Designing a minibinder for an Aerococcus cyclophilin-like domain

The problem at this site is how to cover exposed aromatic rings and a methionine while also satisfying the hydroxyl groups and an aspartate beside them. The target is a cyclophilin-like domain-containing protein from Aerococcus, possibly just one domain of it, and the binder is a helical protein of 92 residues. All structures and outcomes here are computed, not measured.

Target sequence: MFDVLLETADRTYEAVFYENELTEILVDAMPFTIDLRDFMGQEKVGSIPIKLPSLKAQQVGTVEKGHLYLWANTDLVLFYKTFDTTYSYVNIGYFKNAKEVDALVSATEITVILRKNFNLNR

Starting binder: NLPTTAREARRTLSQLKTPQEVFARAEAILPSLAERFGGDPDELETRLSGVADAAVDVFRERFPQYAARAEKLFRHRGRELLEEALEAADDD

A model of the two together, with the target as the first chain:
Amino acid sequence: MFDVLLETADRTYEAVFYENELTEILVDAMPFTIDLRDFMGQEKVGSIPIKLPSLKAQQVGTVEKGHLYLWANTDLVLFYKTFDTTYSYVNIGYFKNAKEVDALVSATEITVILRKNFNLNR
Amino acid sequence: NLPTTAREARRTLSQLKTPQEVFARAEAILPSLAERFGGDPDELETRLSGVADAAVDVFRERFPQYAARAEKLFRHRGRELLEEALEAADDD
């Protein structure tokens, strides 16, 4: 598990990334910025500025509120709702407090800086 | 009974009121095409492309703020379904 921070203009959120080949690359590239845009009030999505290898995406059956996903190894996706889907994603992590994502729902776009959390493993 | 042609899909999708309804219905149509036409990949490709075009057009006309993302999702899903059908045809 990697401890990460998602920083917005208004506040900083604590999240966890699972350990895998993709998340290792993402964490090593931190800090970096993603611009997230609303899609139909159910998610924020934005392009990751780092080239990632293709990892097998899986049909997850259900996406979960407060979890972070990769779509097509190019886009970071954050869901505000738990719902069933036929699309394939890689689940890469989650917000430590899933309810906090509700603060993000109303914005059409947000800029997020992803950083390592130096409240570290100590 | 899900539509199987671009014209039928456009008619059905245009009658829905919300972007969520349009998106969900388009998501149901695409895999149903693979179930019905997966034995003929050329026919499947034509139908997937036509339905995706119809769905994208509905988003561009009525929900333009969502159209770019919806198109990426529909095109990617169509490619996945076609690849699955081609692999199955090779096994036969």

The target presents F39, V45, W71 and D75 on strands, and M40 and T85 through S88 on loops. From the binder's helix 2, P19, Q20 and F23 gather around target M40, while E27 reaches target Y87. Binder Y66 sits in a loop, and helix 4 follows it across target F39, W71 and Y87. Each trial makes substitutions in the best binder so far, called the parent sequence, and is compared with it.

Trial 1 is F23L+A70Y. Binder F23 rests against target F39, M40 and Y87, and A70, in helix 4, touches F39. Computed binding goes down sharply, and the variant has no reliable placement. Tyrosine may be too large for the alanine's space, though the two effects cannot be separated.

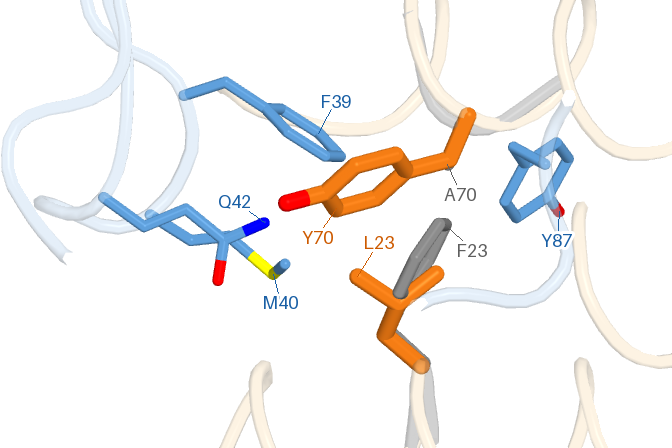
F23L+A70Y overlaid on the parent pose, with old side chains gray, new ones orange, and target F39, M40, Q42 and Y87 blue. Each close-up shows one of several predicted models, with close polar atoms joined by dashes; only those that persist from model to model count as bonds in the text.

Trial 2, F23M+K72Y, changes the same phenylalanine and a helix 4 lysine that lies against target W71 and forms a salt bridge with target D75. It ranks lower. M23 keeps F39 and M40 but misses Y87, Y72 keeps only W71, and binder R69 slips off W71. These small losses probably add up.

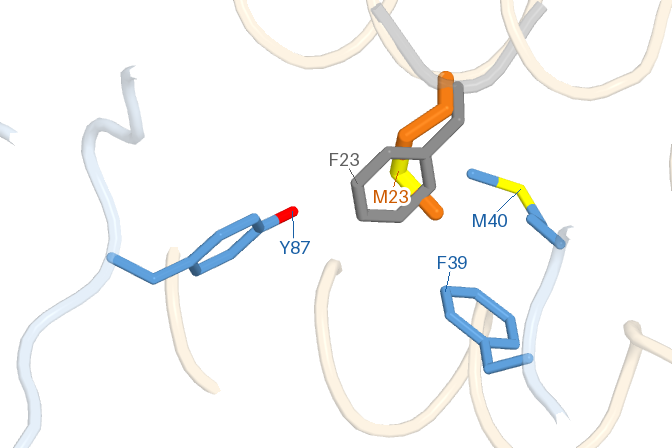
F23M beside target F39, M40 and Y87.

Trial 3 is P19W+R77I. The proline touches target M40, and the helix 4 arginine lies against target Y87. Predicted affinity decreases greatly, with no dependable model of the complex. Tryptophan might crowd M40, or isoleucine might lack the reach and polarity for the target loop.

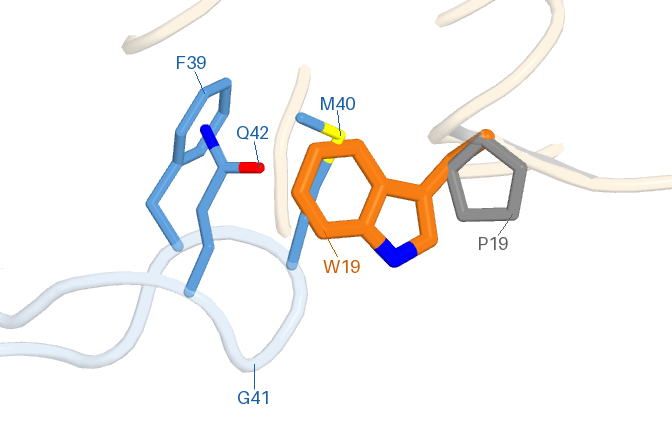
P19W overlaid on the parent pose, near target F39, M40, G41 and Q42.

Trial 4 is E27D+S49D. Binder E27 contacts target Y87, whereas S49, in helix 3, makes no lasting contact. Computed binding goes up, and this becomes the parent sequence. D27 keeps Y87 and adds a hydrogen bond to target T86, while D49 still does not engage the target. The shorter acid likely positions its carboxylate better, although an indirect contribution from S49D remains possible.

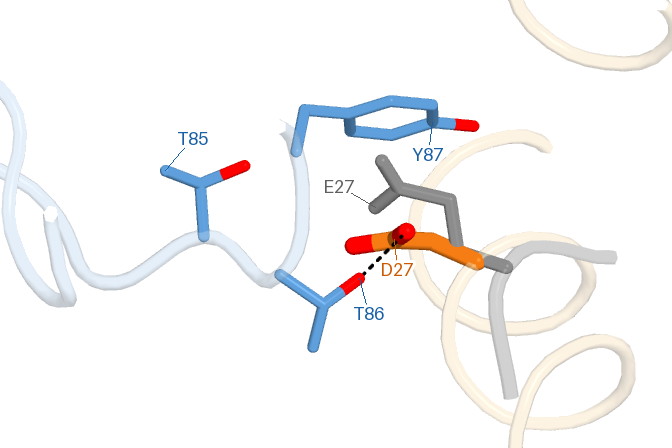
E27D beside target T85, T86 and Y87.

Trial 5, F23Q+A24R, replaces the ring that meets target F39, M40 and Y87, plus a neighboring alanine with no regular partner. Predicted affinity is about unchanged, so the parent sequence stays. Q23 touches only M40, and R24 finds no partner either. Binder D27 moves its hydrogen bond from target T86 to Y87, and binder R77 leaves Y87. The ring at 23 thus appears dispensable, at least in this combination.

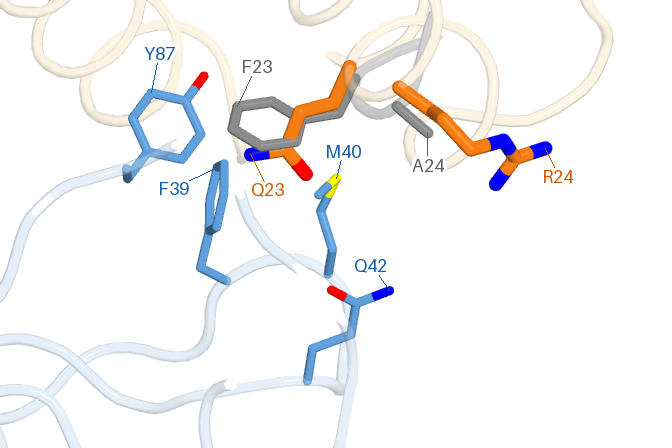
F23Q+A24R with target F39, M40, Q42 and Y87.

Trial 6 is H76F+R77Q, in helix 4, where the histidine touches target W71 and the arginine target Y87. The pair is computed to be unfavorable. Yet F76 retains W71, and Q77 retains Y87 while hydrogen bonding to it and to target T86. The contacts do not explain the decline, and they show that extra hydrogen bonds need not improve a design.

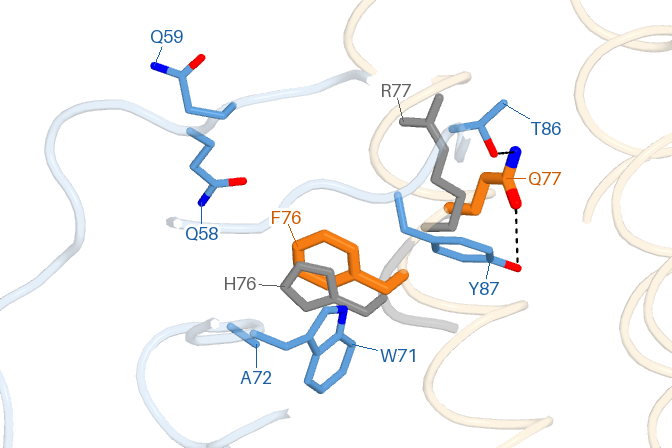
H76F+R77Q with target W71, A72, T86 and Y87.

In trial 7, A70K+K72M, the alanine starts against target F39 and the lysine against target W71 and D75. The variant ranks far lower, and its binding mode is uncertain. A long, charged side chain forced against F39 is a plausible cause, and methionine also cannot form a salt bridge with D75.

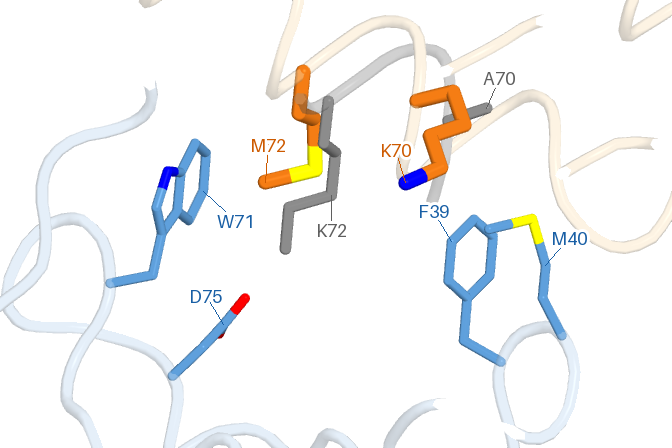
A70K+K72M with target F39, M40, W71 and D75.

Trial 8 is F59Y+R69L. Binder F59, in helix 3, touches target M40 in the parent sequence, while R69, in helix 4, lies across target F39, V45 and W71 and pairs with D75. Predicted affinity decreases. Y59 only grazes M40, and L69 keeps F39 and V45 but loses W71 and the salt bridge. Leucine seems to replace arginine's hydrocarbon stem without doing the work of its charged tip, and looser packing at M40 may add to the cost.

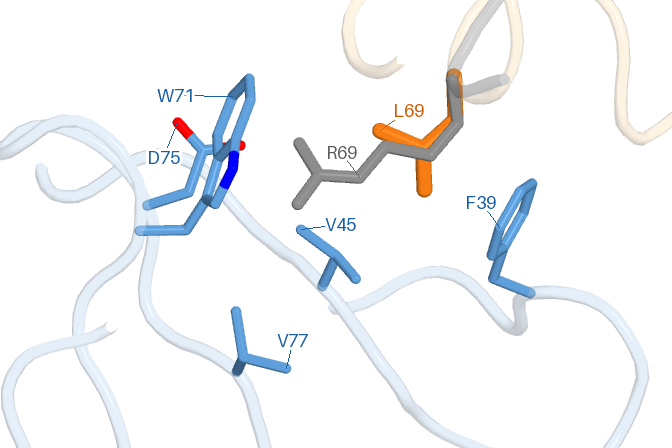
R69L among target F39, V45, W71, D75 and V77.

Trial 9 is D27W+F74H. Binder D27 hydrogen bonds to target T86 and touches Y87, which F74 just brushes from helix 4. Computed binding goes down steeply. W27 preserves the aspartate's contacts, but H74 has no stable contact, and binder L73 and R77 both come off Y87. A bulky indole or a more polar residue at 74 may disturb how helix 4 sits against that tyrosine.

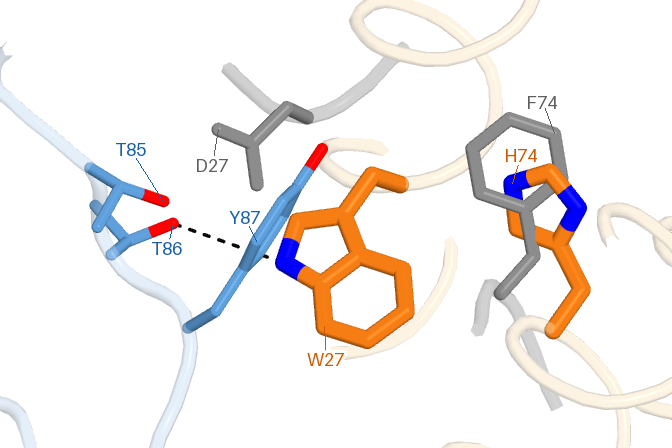
D27W+F74H near target T85, T86 and Y87.

Trial 10, P19L+K72F, replaces the proline on target M40 and the lysine at target W71 and D75. It is computed to be strongly unfavorable, and no convincing complex emerges. Removing proline could alter the start of helix 2, or a rigid ring could fit beside W71 less well than flexible lysine does.

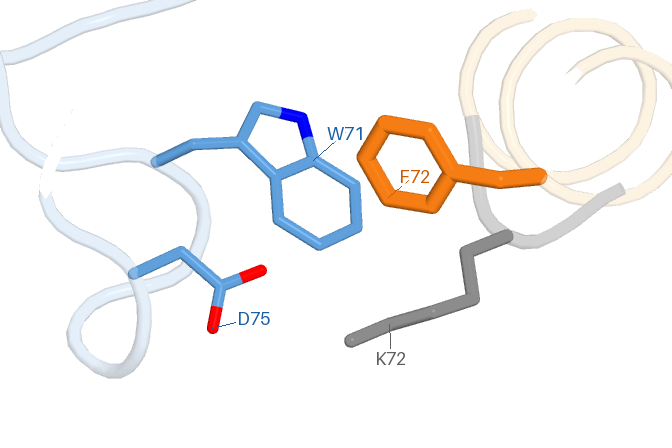
K72F overlaid on the parent pose, beside target W71 and D75.

Trial 11 is F59E+L73K. Binder F59 contacts target M40, and L73, in helix 4, nestles among target F39, W71 and Y87. The design ranks lower. E59 hardly reaches M40, K73 loses F39 while gaining a hydrogen bond to target Y89, and binder D27 gains one to Y87. These bonds probably fail to repay the cost of putting charges into nonpolar positions.

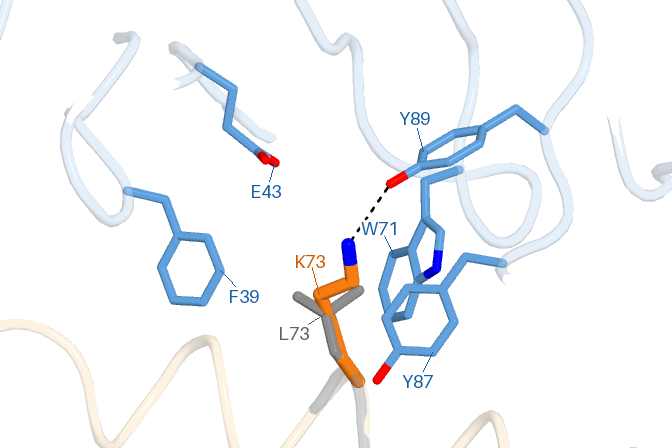
L73K among target F39, E43, W71, Y87 and Y89.

Trial 12, D27I+R69N, changes the aspartate at target T86 and Y87 and the arginine spanning target F39, V45, W71 and D75. Predicted affinity decreases sharply, leaving no trustworthy pose to inspect. Isoleucine's side chain cannot hydrogen bond and asparagine is short and neutral, so polar attachments may be lost on both helices.

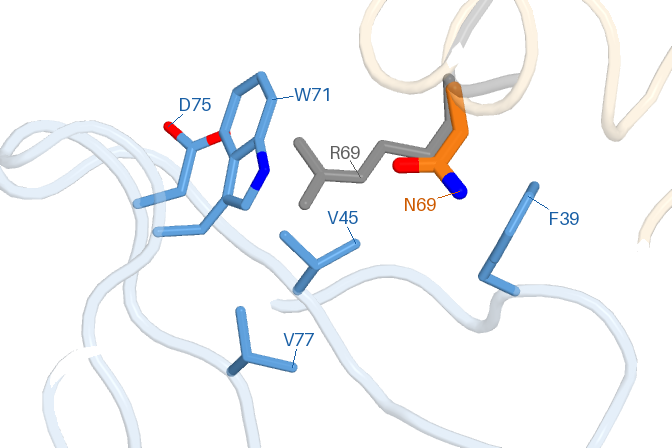
R69N overlaid on the parent pose, with target F39, V45, W71 and D75.

Trial 13 is Y66W+H76R. The loop tyrosine covers target F39 and M40, and the histidine touches target W71. This variant ranks higher and becomes the parent sequence, with E27D+S49D retained. W66 keeps the same partners, and R76 reaches target A72 as well as W71. Binder F23 gains a backbone hydrogen bond to target Y87, and binder D27 now touches and hydrogen bonds to target T85, although binder K72 loses its salt bridge. A broader ring and a longer side chain may seat the binder better, but neither can be credited alone.

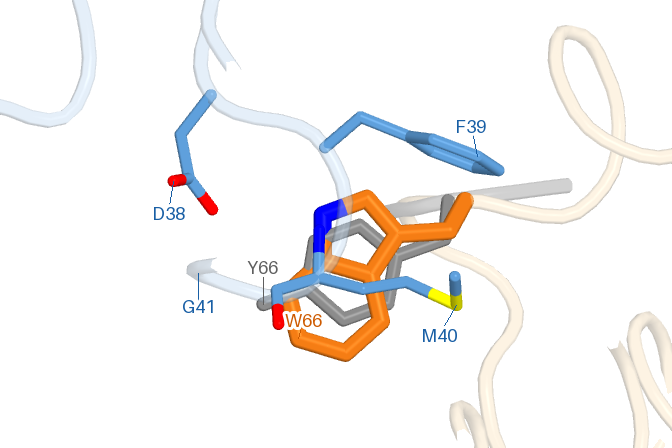
Y66W beside target D38, F39, M40 and G41.

Trial 14 is L73V+E80K. The leucine sits among target F39, W71 and Y87, and the glutamate, farther along helix 4, hydrogen bonds to target S88. Computed binding goes down a long way, and the binder cannot be placed with confidence. Valine may underfill the aromatic cluster and is less suited to a helix, while lysine cannot accept a hydrogen bond as glutamate does.

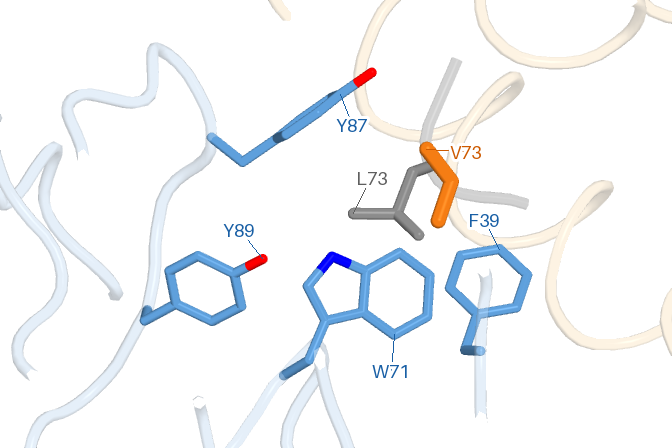
L73V among target F39, W71, Y87 and Y89.

Trial 15 is D27H+R77S. In the current parent sequence, D27 hydrogen bonds to target T85 and T86, R77 bonds to the side chain and backbone of T86, and both touch target Y87. The pair is computed to be highly unfavorable. No reliable pose results, but disruption of the polar network around T86 is a reasonable inference.

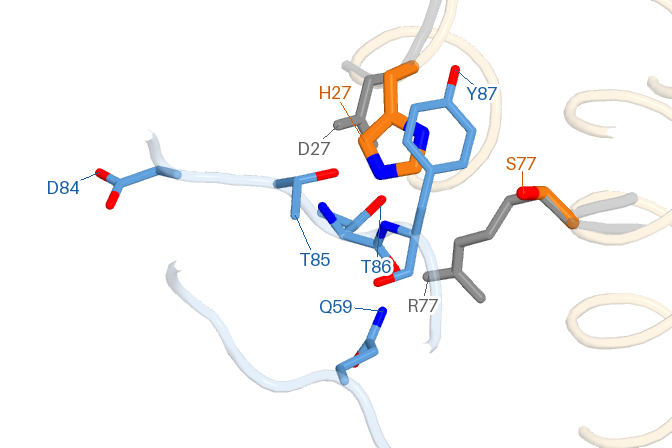
D27H+R77S overlaid on the parent pose, near target T85, T86 and Y87.

In trial 16, A26F+F59A, the helix 2 alanine only skims target Y87, and the phenylalanine rests on target M40. The variant ranks much lower and has no well-defined bound arrangement. Adding a ring at 26 could cause crowding, while removing one at 59 could leave a hollow near M40.

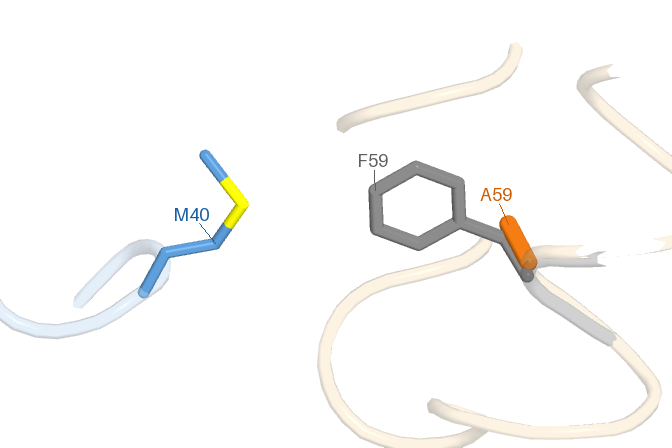
F59A overlaid on the parent pose, beside target M40.

Trial 17 is R69E+E80S. The arginine contacts target F39, V45, W71 and D75, and the glutamate bonds to target S88. Predicted affinity decreases greatly. The binder shifts, with E69 touching target R37, F39 and V45, and S80 bonding to target N73. Binder F23 and D27 now reach target W71 and binder A24 meets target Y87, while D27 leaves target T85 and F23 loses its backbone bond to Y87. Repulsion between E69 and target D75 may drive the rearrangement.

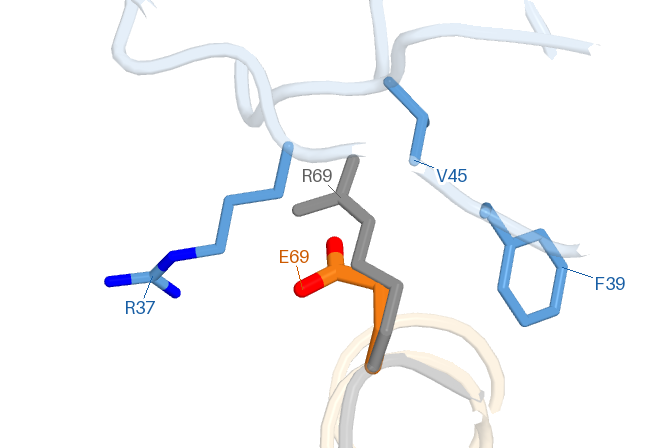
R69E with target R37, F39 and V45, the parent binder overlaid on the variant's pose.

The best design is the one from trial 13, carrying E27D+S49D+Y66W+H76R. It ranks far higher than the starting binder, and its interface is predicted with confidence.

Final binder: NLPTTAREARRTLSQLKTPQEVFARADAILPSLAERFGGDPDELETRLDGVADAAVDVFRERFPQWAARAEKLFRRRGRELLEEALEAADDD

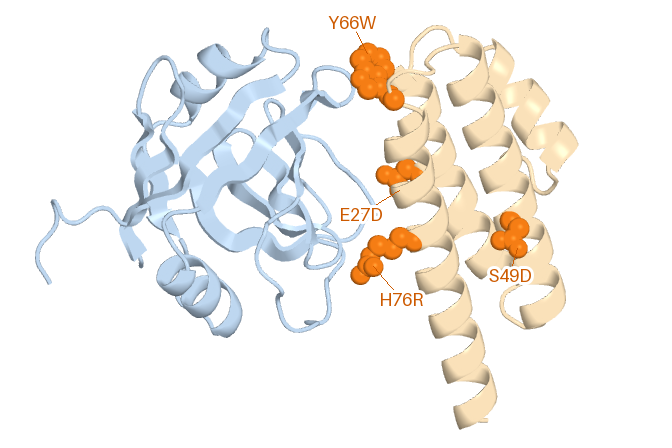
The whole final complex, with the target pale blue, the binder pale orange, and side chains that differ from the start as orange spheres.

For this target, the predictions favor a closely fitted nonpolar center. Leucine at binder position 73 joins target F39, W71 and Y87, with a small alanine at 70 beside it. Binder P19, F59 and a large aromatic at 66 surround target M40, whose backbone takes a hydrogen bond from binder Q20. Phenylalanine at 23 joins this packing, though glutamine is tolerated alongside A24R.

Around that center, the predictions favor polar side chains of the right length: aspartate at 27 and arginine at 77 for the target loop around T86, glutamate at 80 for target S88, and arginine at 76 for target W71 and A72. Arginine at 69 supplies both packing and a charge opposite target D75. Lysine remains at 72, although its salt bridge appears optional.

The computed results argue against bulk at 19, 26 and 70, charge or smaller side chains at 59 and 73, and neutral or acidic replacements at 69. Because every substitution comes paired with another, each of these preferences is an inference about a position rather than an isolated effect.